# Minibinder substitutions against a Myxococcales YdcF family protein

The target is a YdcF family protein from a Myxococcales bacterium.

Target sequence: MGDPERMTTVVVLGCKVGPTGHLSGAAARRVAKAVEVVRGLSGAVRVVCSGGRAWDGFVEADAFAAALVRLGVPERHIVRERCSMTTIDNARYVAALTCRRGAAGESRGTVVLVTCAWHMPRARAHFAAAGLTVVEAPAQAPLPDRFPGLVAWVRTARELTATLLDEVAR

Starting binder: MEEPTEEEREEFIRKAVRFFLLMTAEGYDLDYLEDPLLEDLESGEVDWREFDAEAYSRRVRARSRRRYPRR

Backbone model:
């Protein structure tokens, strides 16, 4: 507790975990980016692995934490946030971890947010809405260049679905 | 000649919307559905030309926990 201003919180958002608990494409890229961020920092670091969904029995936060340990991040620096089911949950639980009680005018924490580049706009919006100051650290590389429109198609489908669900009010 | 037609694009989008609706009716959060789909498409585990919303939703349910029954 001697220097909380120097504590840097790096948050890596979980995603699909493979059938044997291995981290594939997007998950591997997020972990690699998180390691890169940690290695570039000079002060005390806390890495929050945030994600409570289980994929074939493997909880996102646990699998991400295990991968970070294998890549040299000390386990004592890792916090596993295993309860989030949504990006909104990710933001709320992280905000609770970084909140300073009783500080008038200084209620926000700062986090370095690691997630895939295609997810970053939505993720940062939720984190900002939860009162966090976000430094973006997007994981590289969307889908292979062979079919660059596929991300846009999936996003279109997601936005159309959100619109349809909003129309549920009779 | 692998460029998709507008018809193929529209058909995929309809199927993806159907997948999202099926899963949200089961209580899954839309925010958590987009990334797994993109990952499976990137890895080739799912071929977008042959995407089947019902089959994929069954696969996702079998591989993730959505919630626990009340006891």
């Amino acid at each position: 507790m001697g220097d909380p201003e120097r504590m840097t919180t790096v948050v890596v958002l979980g995603c699909k975990v493979g059938p044997t608990g291995h981290l594939s494409g997007a998950a591997a890229r997020r972990v690699a980016k998180a390691v890169e961020v940690v290695r570039g920092l000079s002060g005390a670091v806390r890495v929050v692995c945030s994600g409570g969904r289980a994929w074939d029995g493997f909880v996102e936060a646990d699998a991400f934490a295990a991968a970070l340990v294998r890549l040299g991040v000390p386990e004592r620096h890792i916090v596993r946030e295993r309860c989030s089911m949504t990006t909104i949950d990710n933001a709320r639980y992280v905000a609770a971890l970084t909140c300073r009680r009783g500080a008038a005018g200084e209620s926000r924490g700062t986090v370095v947010l690691v997630t895939c580049a295609w997810h970053m706009p939505r993720a940062r919006a939720h984190f900002a809405a939860a009162g966090l100051t976000v430094v973006e650290a997007p994981a590289q590389a969307p889908l292979p260049d062979r079919f660059p429109g596929l991300v846009a198609w999936v996003r279109t489908a997601r936005e159309l679905t959100a619109t349809l669900l909003d129309e549920v009010a009779r | 000649m692998e460029e998709p037609t507008e018809e193929e694009r529209e058909e995929f989008i309809r199927k993806a919307v159907r997948f999202f609706l099926l899963m949200t009716a089961e209580g899954y959060d839309l925010d958590y559905l987009e990334d797994p789909l993109l990952e499976d498409l990137e890895s080739g585990e799912v071929d977008w030309r042959e995407f089947d919303a019902e089959a994929y939703s069954r696969r996702v349910r079998a591989r993730s926990r959505r919630r626990y029954p009340r006891r």

Every structure and effect described here comes from computational prediction rather than measurement.

## Helix 2 and the N-terminal loop

Binding after L30I is predicted to remain comparable to that of the starting binder, the initial template. In helix 2, leucine packs against target R158, T161 and A162, while isoleucine keeps R158 and T161. Binder D31 also loses its salt bridge to target R122. Either aliphatic shape seems to serve, and L30 stays.

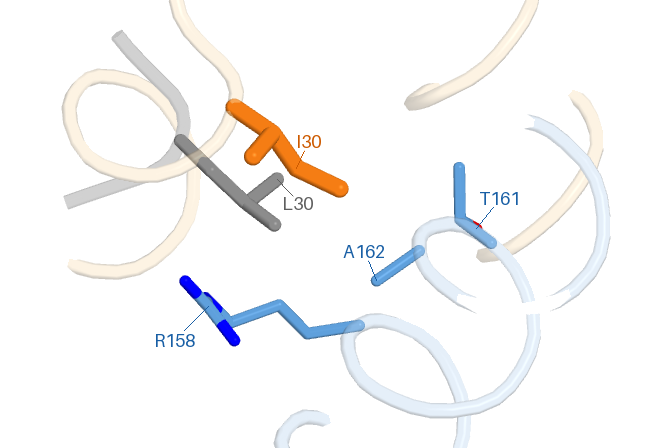
L30I beside target R158, T161 and A162, with the old side chain gray, the new one orange and target residues blue. Only one of the repeated predictions is pictured each time, with dashes for its possible hydrogen bonds; the text follows the consensus of the predictions, so the two can differ.

No effect on affinity is expected from Y32W. The helix 2 tyrosine rests on target R53, M85 and T86. Tryptophan gives up T86 but adds a backbone hydrogen bond to R53, apparently an even exchange, so the template is unchanged.

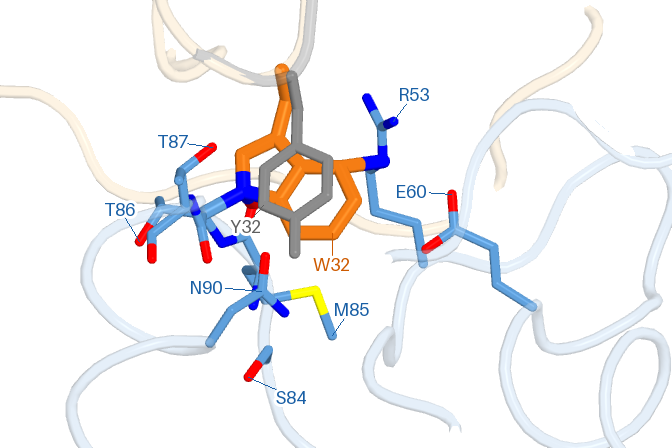
Y32W near target R53, M85 and T86.

The call for P36V is that predicted binding is flat. Proline, in helix 2, packs on target W55, whereas valine only grazes target R53, and binder L30 slips off target T161. These losses carry no evident cost, but the mutant is not adopted.

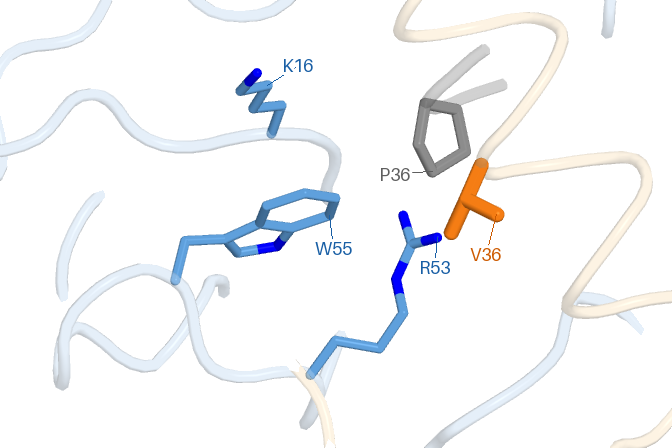
P36V with target K16, R53 and W55.

With P4Y, modelled binding stays put. Both side chains lie against target W153 from the N-terminal loop, so the larger ring finds no new partner. Binder D31 gains a backbone hydrogen bond to target R122 and binder E34 a salt bridge to target R155, without net benefit. P4 remains.

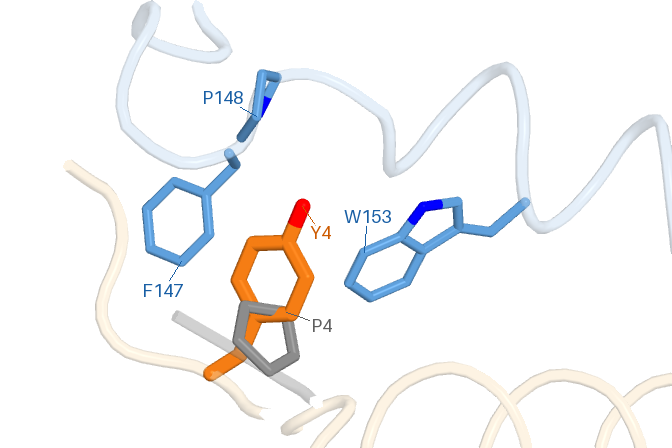
P4Y alongside target F147, P148 and W153.

Binding after D31Q is also predicted to be comparable. The neutral amide trades this helix 2 position's salt bridge with target R122 for hydrogen bonds to target N90 and H119. Binder D29 gains hydrogen bonds to target T87, while binder E42 loses its salt bridge to target R29. Gains and losses may cancel, and the template keeps D31.

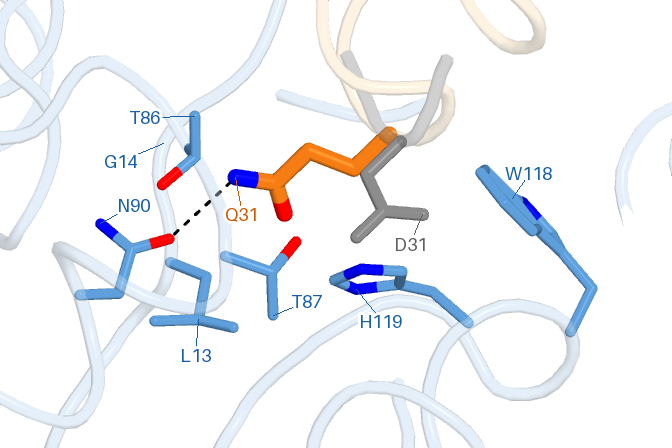
D31Q among target T87, N90, W118 and H119.

The expected effect of L41V on affinity is negligible. Leucine in helix 2 hardly reaches target V154. Valine settles against target L150, but binder W48 loses its own contact with L150. Hydrophobic cover seems merely redistributed, and the substitution is dropped.

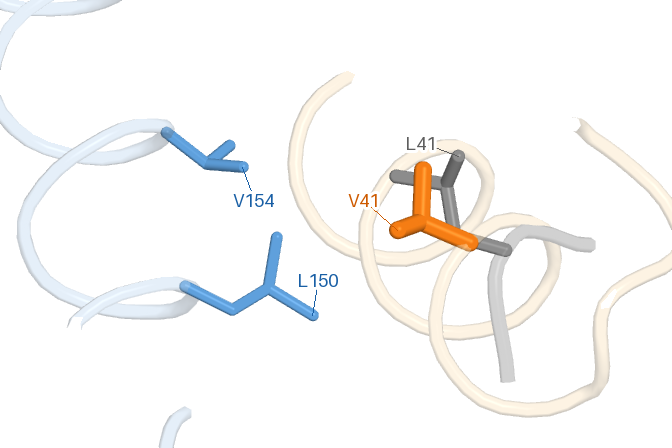
L41V next to target L150 and V154.

## The region around target K16 and the binder's N-terminus

For E39D, the call is that predicted binding is up. The helix 2 glutamate only brushes target K16 and A26. Aspartate packs against both, forms a salt bridge with K16 and hydrogen-bonds to the A26 backbone. Binder R63 and S64 also gain hydrogen bonds to the backbone of target V17 and A54, respectively. The shorter side chain probably holds its carboxylate at a better distance, and this mutant becomes the template.

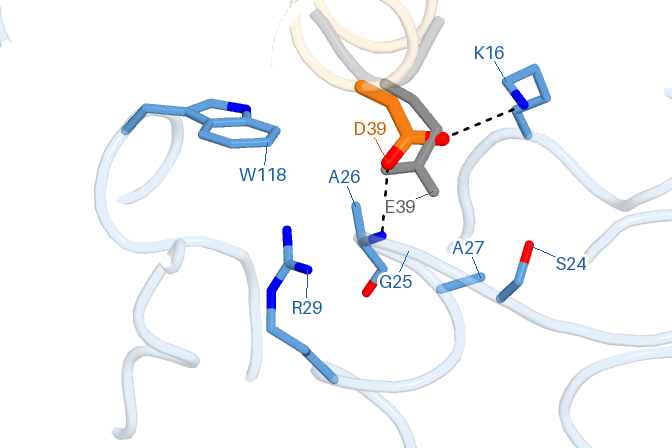
E39D near target K16, G25, A26 and R29.

With R63H, modelled binding goes down. Despite lying near the like charge of target K16, this helix 3 arginine packs on target K16, W55 and D56, forms a salt bridge with D56 and hydrogen-bonds to the V17 backbone. Histidine retains only a faint contact with target A54, and the hydrogen bonds from binder D39 and S64 to the target backbone disappear. Shorter and mostly neutral, it presumably cannot span this loop surface. R63 is kept.

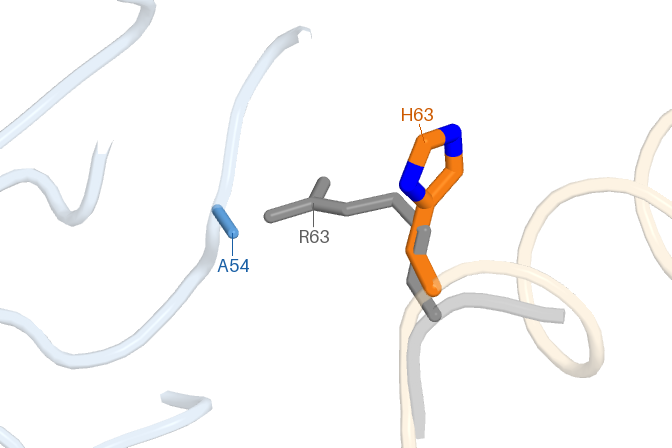
R63H with target A54, the old binder superimposed on the new pose.

Binding after E2A is predicted to improve. Neither residue at this N-terminal loop position touches the target consistently, so the contacts do not explain the gain. E2A joins E39D in the template.

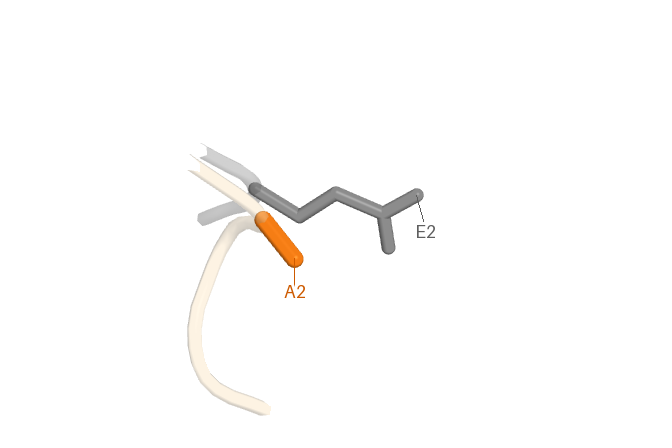
E2A, with no target residue near enough to be drawn.

## Helix 1 and the contact with target W55

No change in affinity is expected from L21V. Leucine in helix 1 packs on target T161 and L165, while the smaller valine just skims T161. Binder P4 also loses contact with target F147. Close packing at position 21 appears dispensable, though the template retains leucine.

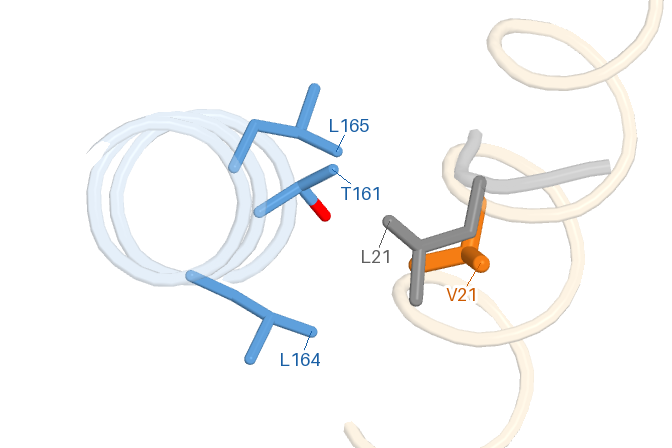
L21V facing target T161, L164 and L165.

The call for P36V, now on the template carrying E2A and E39D, is that predicted binding is up. This time valine preserves proline's packing on target W55. Binder Y28 comes to rest on target R53, and binder D31 and E34 on target R122, while hydrogen bonds from binder D31 to target T87 and binder Y32 to target R53 are lost. Valine may let helix 2 settle differently, but its earlier neutral result suggests that the benefit depends on the surrounding sequence. P36V is carried forward.

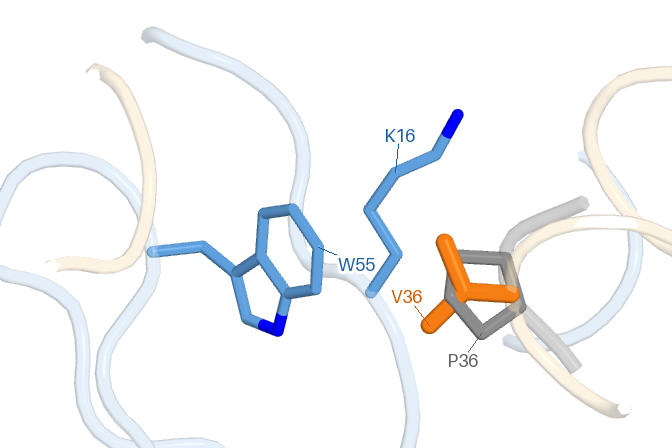
P36V beside target K16 and W55.

With R9E, modelled binding stays put. Both helix 1 side chains pack on target W153, and glutamate adds a hydrogen bond to it. Tolerance of the charge reversal suggests that the aliphatic stem matters more than the charged tip. The template keeps R9.

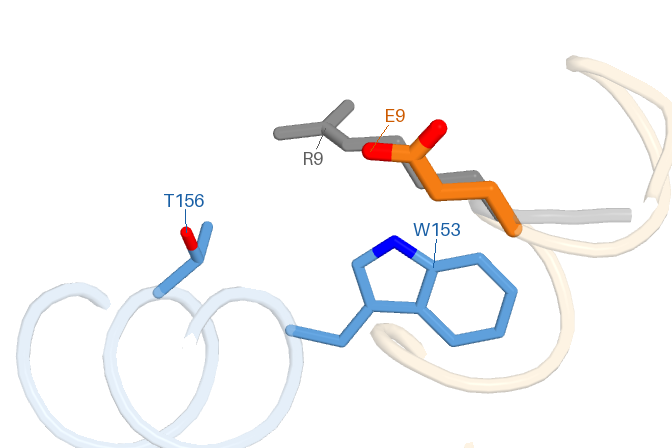
R9E with target W153 and T156.

## Helices 1 and 2 and the loop beyond

Binding after D39K is predicted to deteriorate sharply. In the current template, aspartate packs on target A26 and hydrogen-bonds to its backbone. Lysine loses both interactions and brings a positive charge close to target K16. The binder shifts, losing packing on target R53, T86 and R122. Repulsion and the loss of a well-placed acceptor are likely causes, consistent with aspartate also outperforming the longer glutamate. D39 stays.

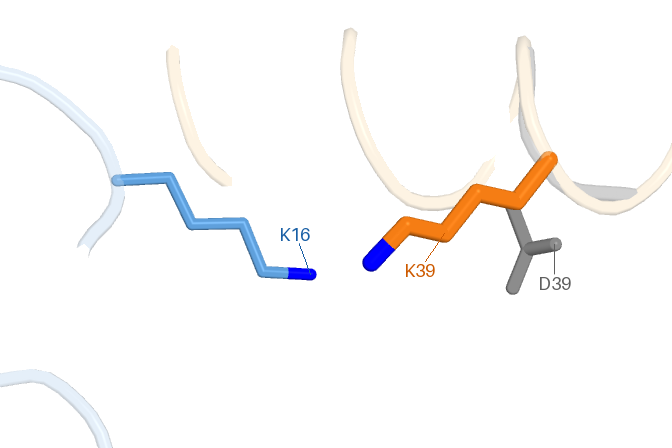
D39K near target K16, with the old binder overlaid on the new pose.

The expected effect of L38N on affinity is strongly detrimental. From helix 2, leucine fits against target W118, V151 and V154. Asparagine still touches W118 and V154 but loses V151, and binder E34 stops packing on target R122. Placing a polar amide in this hydrophobic patch probably costs more than the modest contact changes imply. The mutant is discarded.

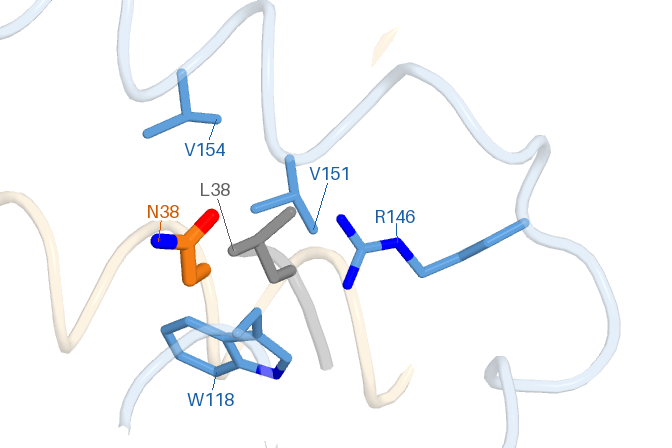
L38N among target W118, V151 and V154.

For L21I, the call is flat predicted binding. Isoleucine exchanges leucine's packing on target T161 and L165 for glancing contact with T161 and L164. As with valine, loosening this part of helix 1 seems to cost little, and the template is unchanged.

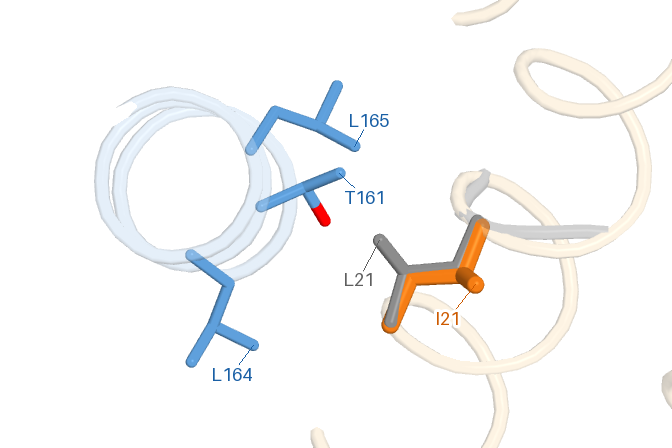
L21I opposite target T161, L164 and L165.

With D35L, modelled binding holds steady despite a change of chemistry in helix 2. Aspartate forms a salt bridge with target R30, hydrogen-bonds to W118 and packs on H119. Leucine instead packs against target C15, A26, C116, W118 and P142, while binder D31 loses a hydrogen bond to target H126. Hydrophobic burial may compensate for the lost polar interactions. D35 is retained.

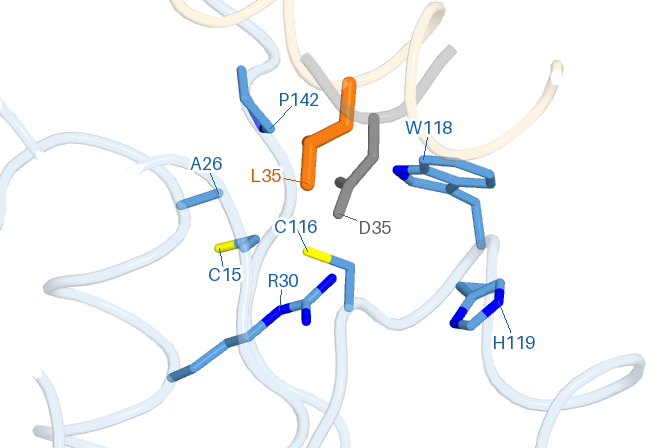
D35L surrounded by target C15, A26, R30, C116, W118, H119 and P142.

Binding after E45R is predicted to deteriorate greatly. Glutamate, in the loop after helix 2, forms a salt bridge with target K16, which arginine scarcely contacts. Binder S64 also loses its hydrogen bond to the target A54 backbone. As with D39K, replacing an acid near K16 with a base probably removes favorable electrostatics. The template keeps E45.

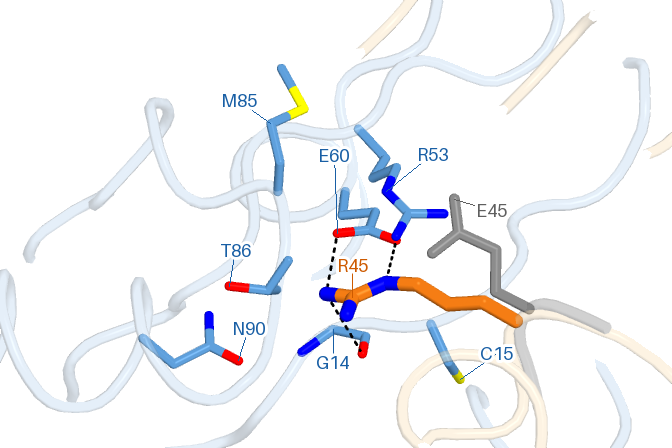
E45R with target G14, C15, R53, E60 and M85, the old binder superimposed on the new pose.

## The interface as a whole

The best design combines E2A, P36V and E39D. It is predicted to bind far better than the starting binder, and its interface is modelled with confidence.

Final binder: MAEPTEEEREEFIRKAVRFFLLMTAEGYDLDYLEDVLLDDLESGEVDWREFDAEAYSRRVRARSRRRYPRR

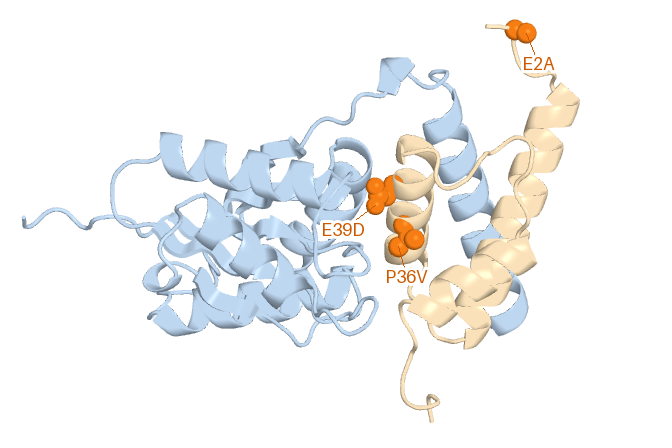
The final complex, with the target pale blue, the binder pale orange and side chains that differ from the start shown as orange spheres.

The predictions favor acidic side chains around target K16. Binder D40 and E45 form salt bridges with it, and nearby position 39 does best as aspartate, which engages the target A26 backbone. Positive charge at 39 or 45 is strongly disfavored. Binder R63 is a useful base in this region, reaching target V17, W55 and D56, and histidine is a poor replacement.

They also favor a hydrophobic side chain at binder position 38, where leucine meets target W118, V151 and V154 and asparagine should be avoided. Binder F12, I13, V17, F20 and W48 extend the nonpolar interface along the target helix from L150 to T161, although none is tested by substitution. Valine at binder position 36, against target W55, and alanine at position 2 help in the backgrounds where they are adopted, for less certain reasons.

Binder positions 4, 9, 21, 30, 31, 32, 35 and 41 tolerate the alternatives tried, and new contacts there bring no clear predicted gain. The modelled priorities are to preserve the acids near target K16, the reach of binder R63 and the hydrophobic fit of binder L38.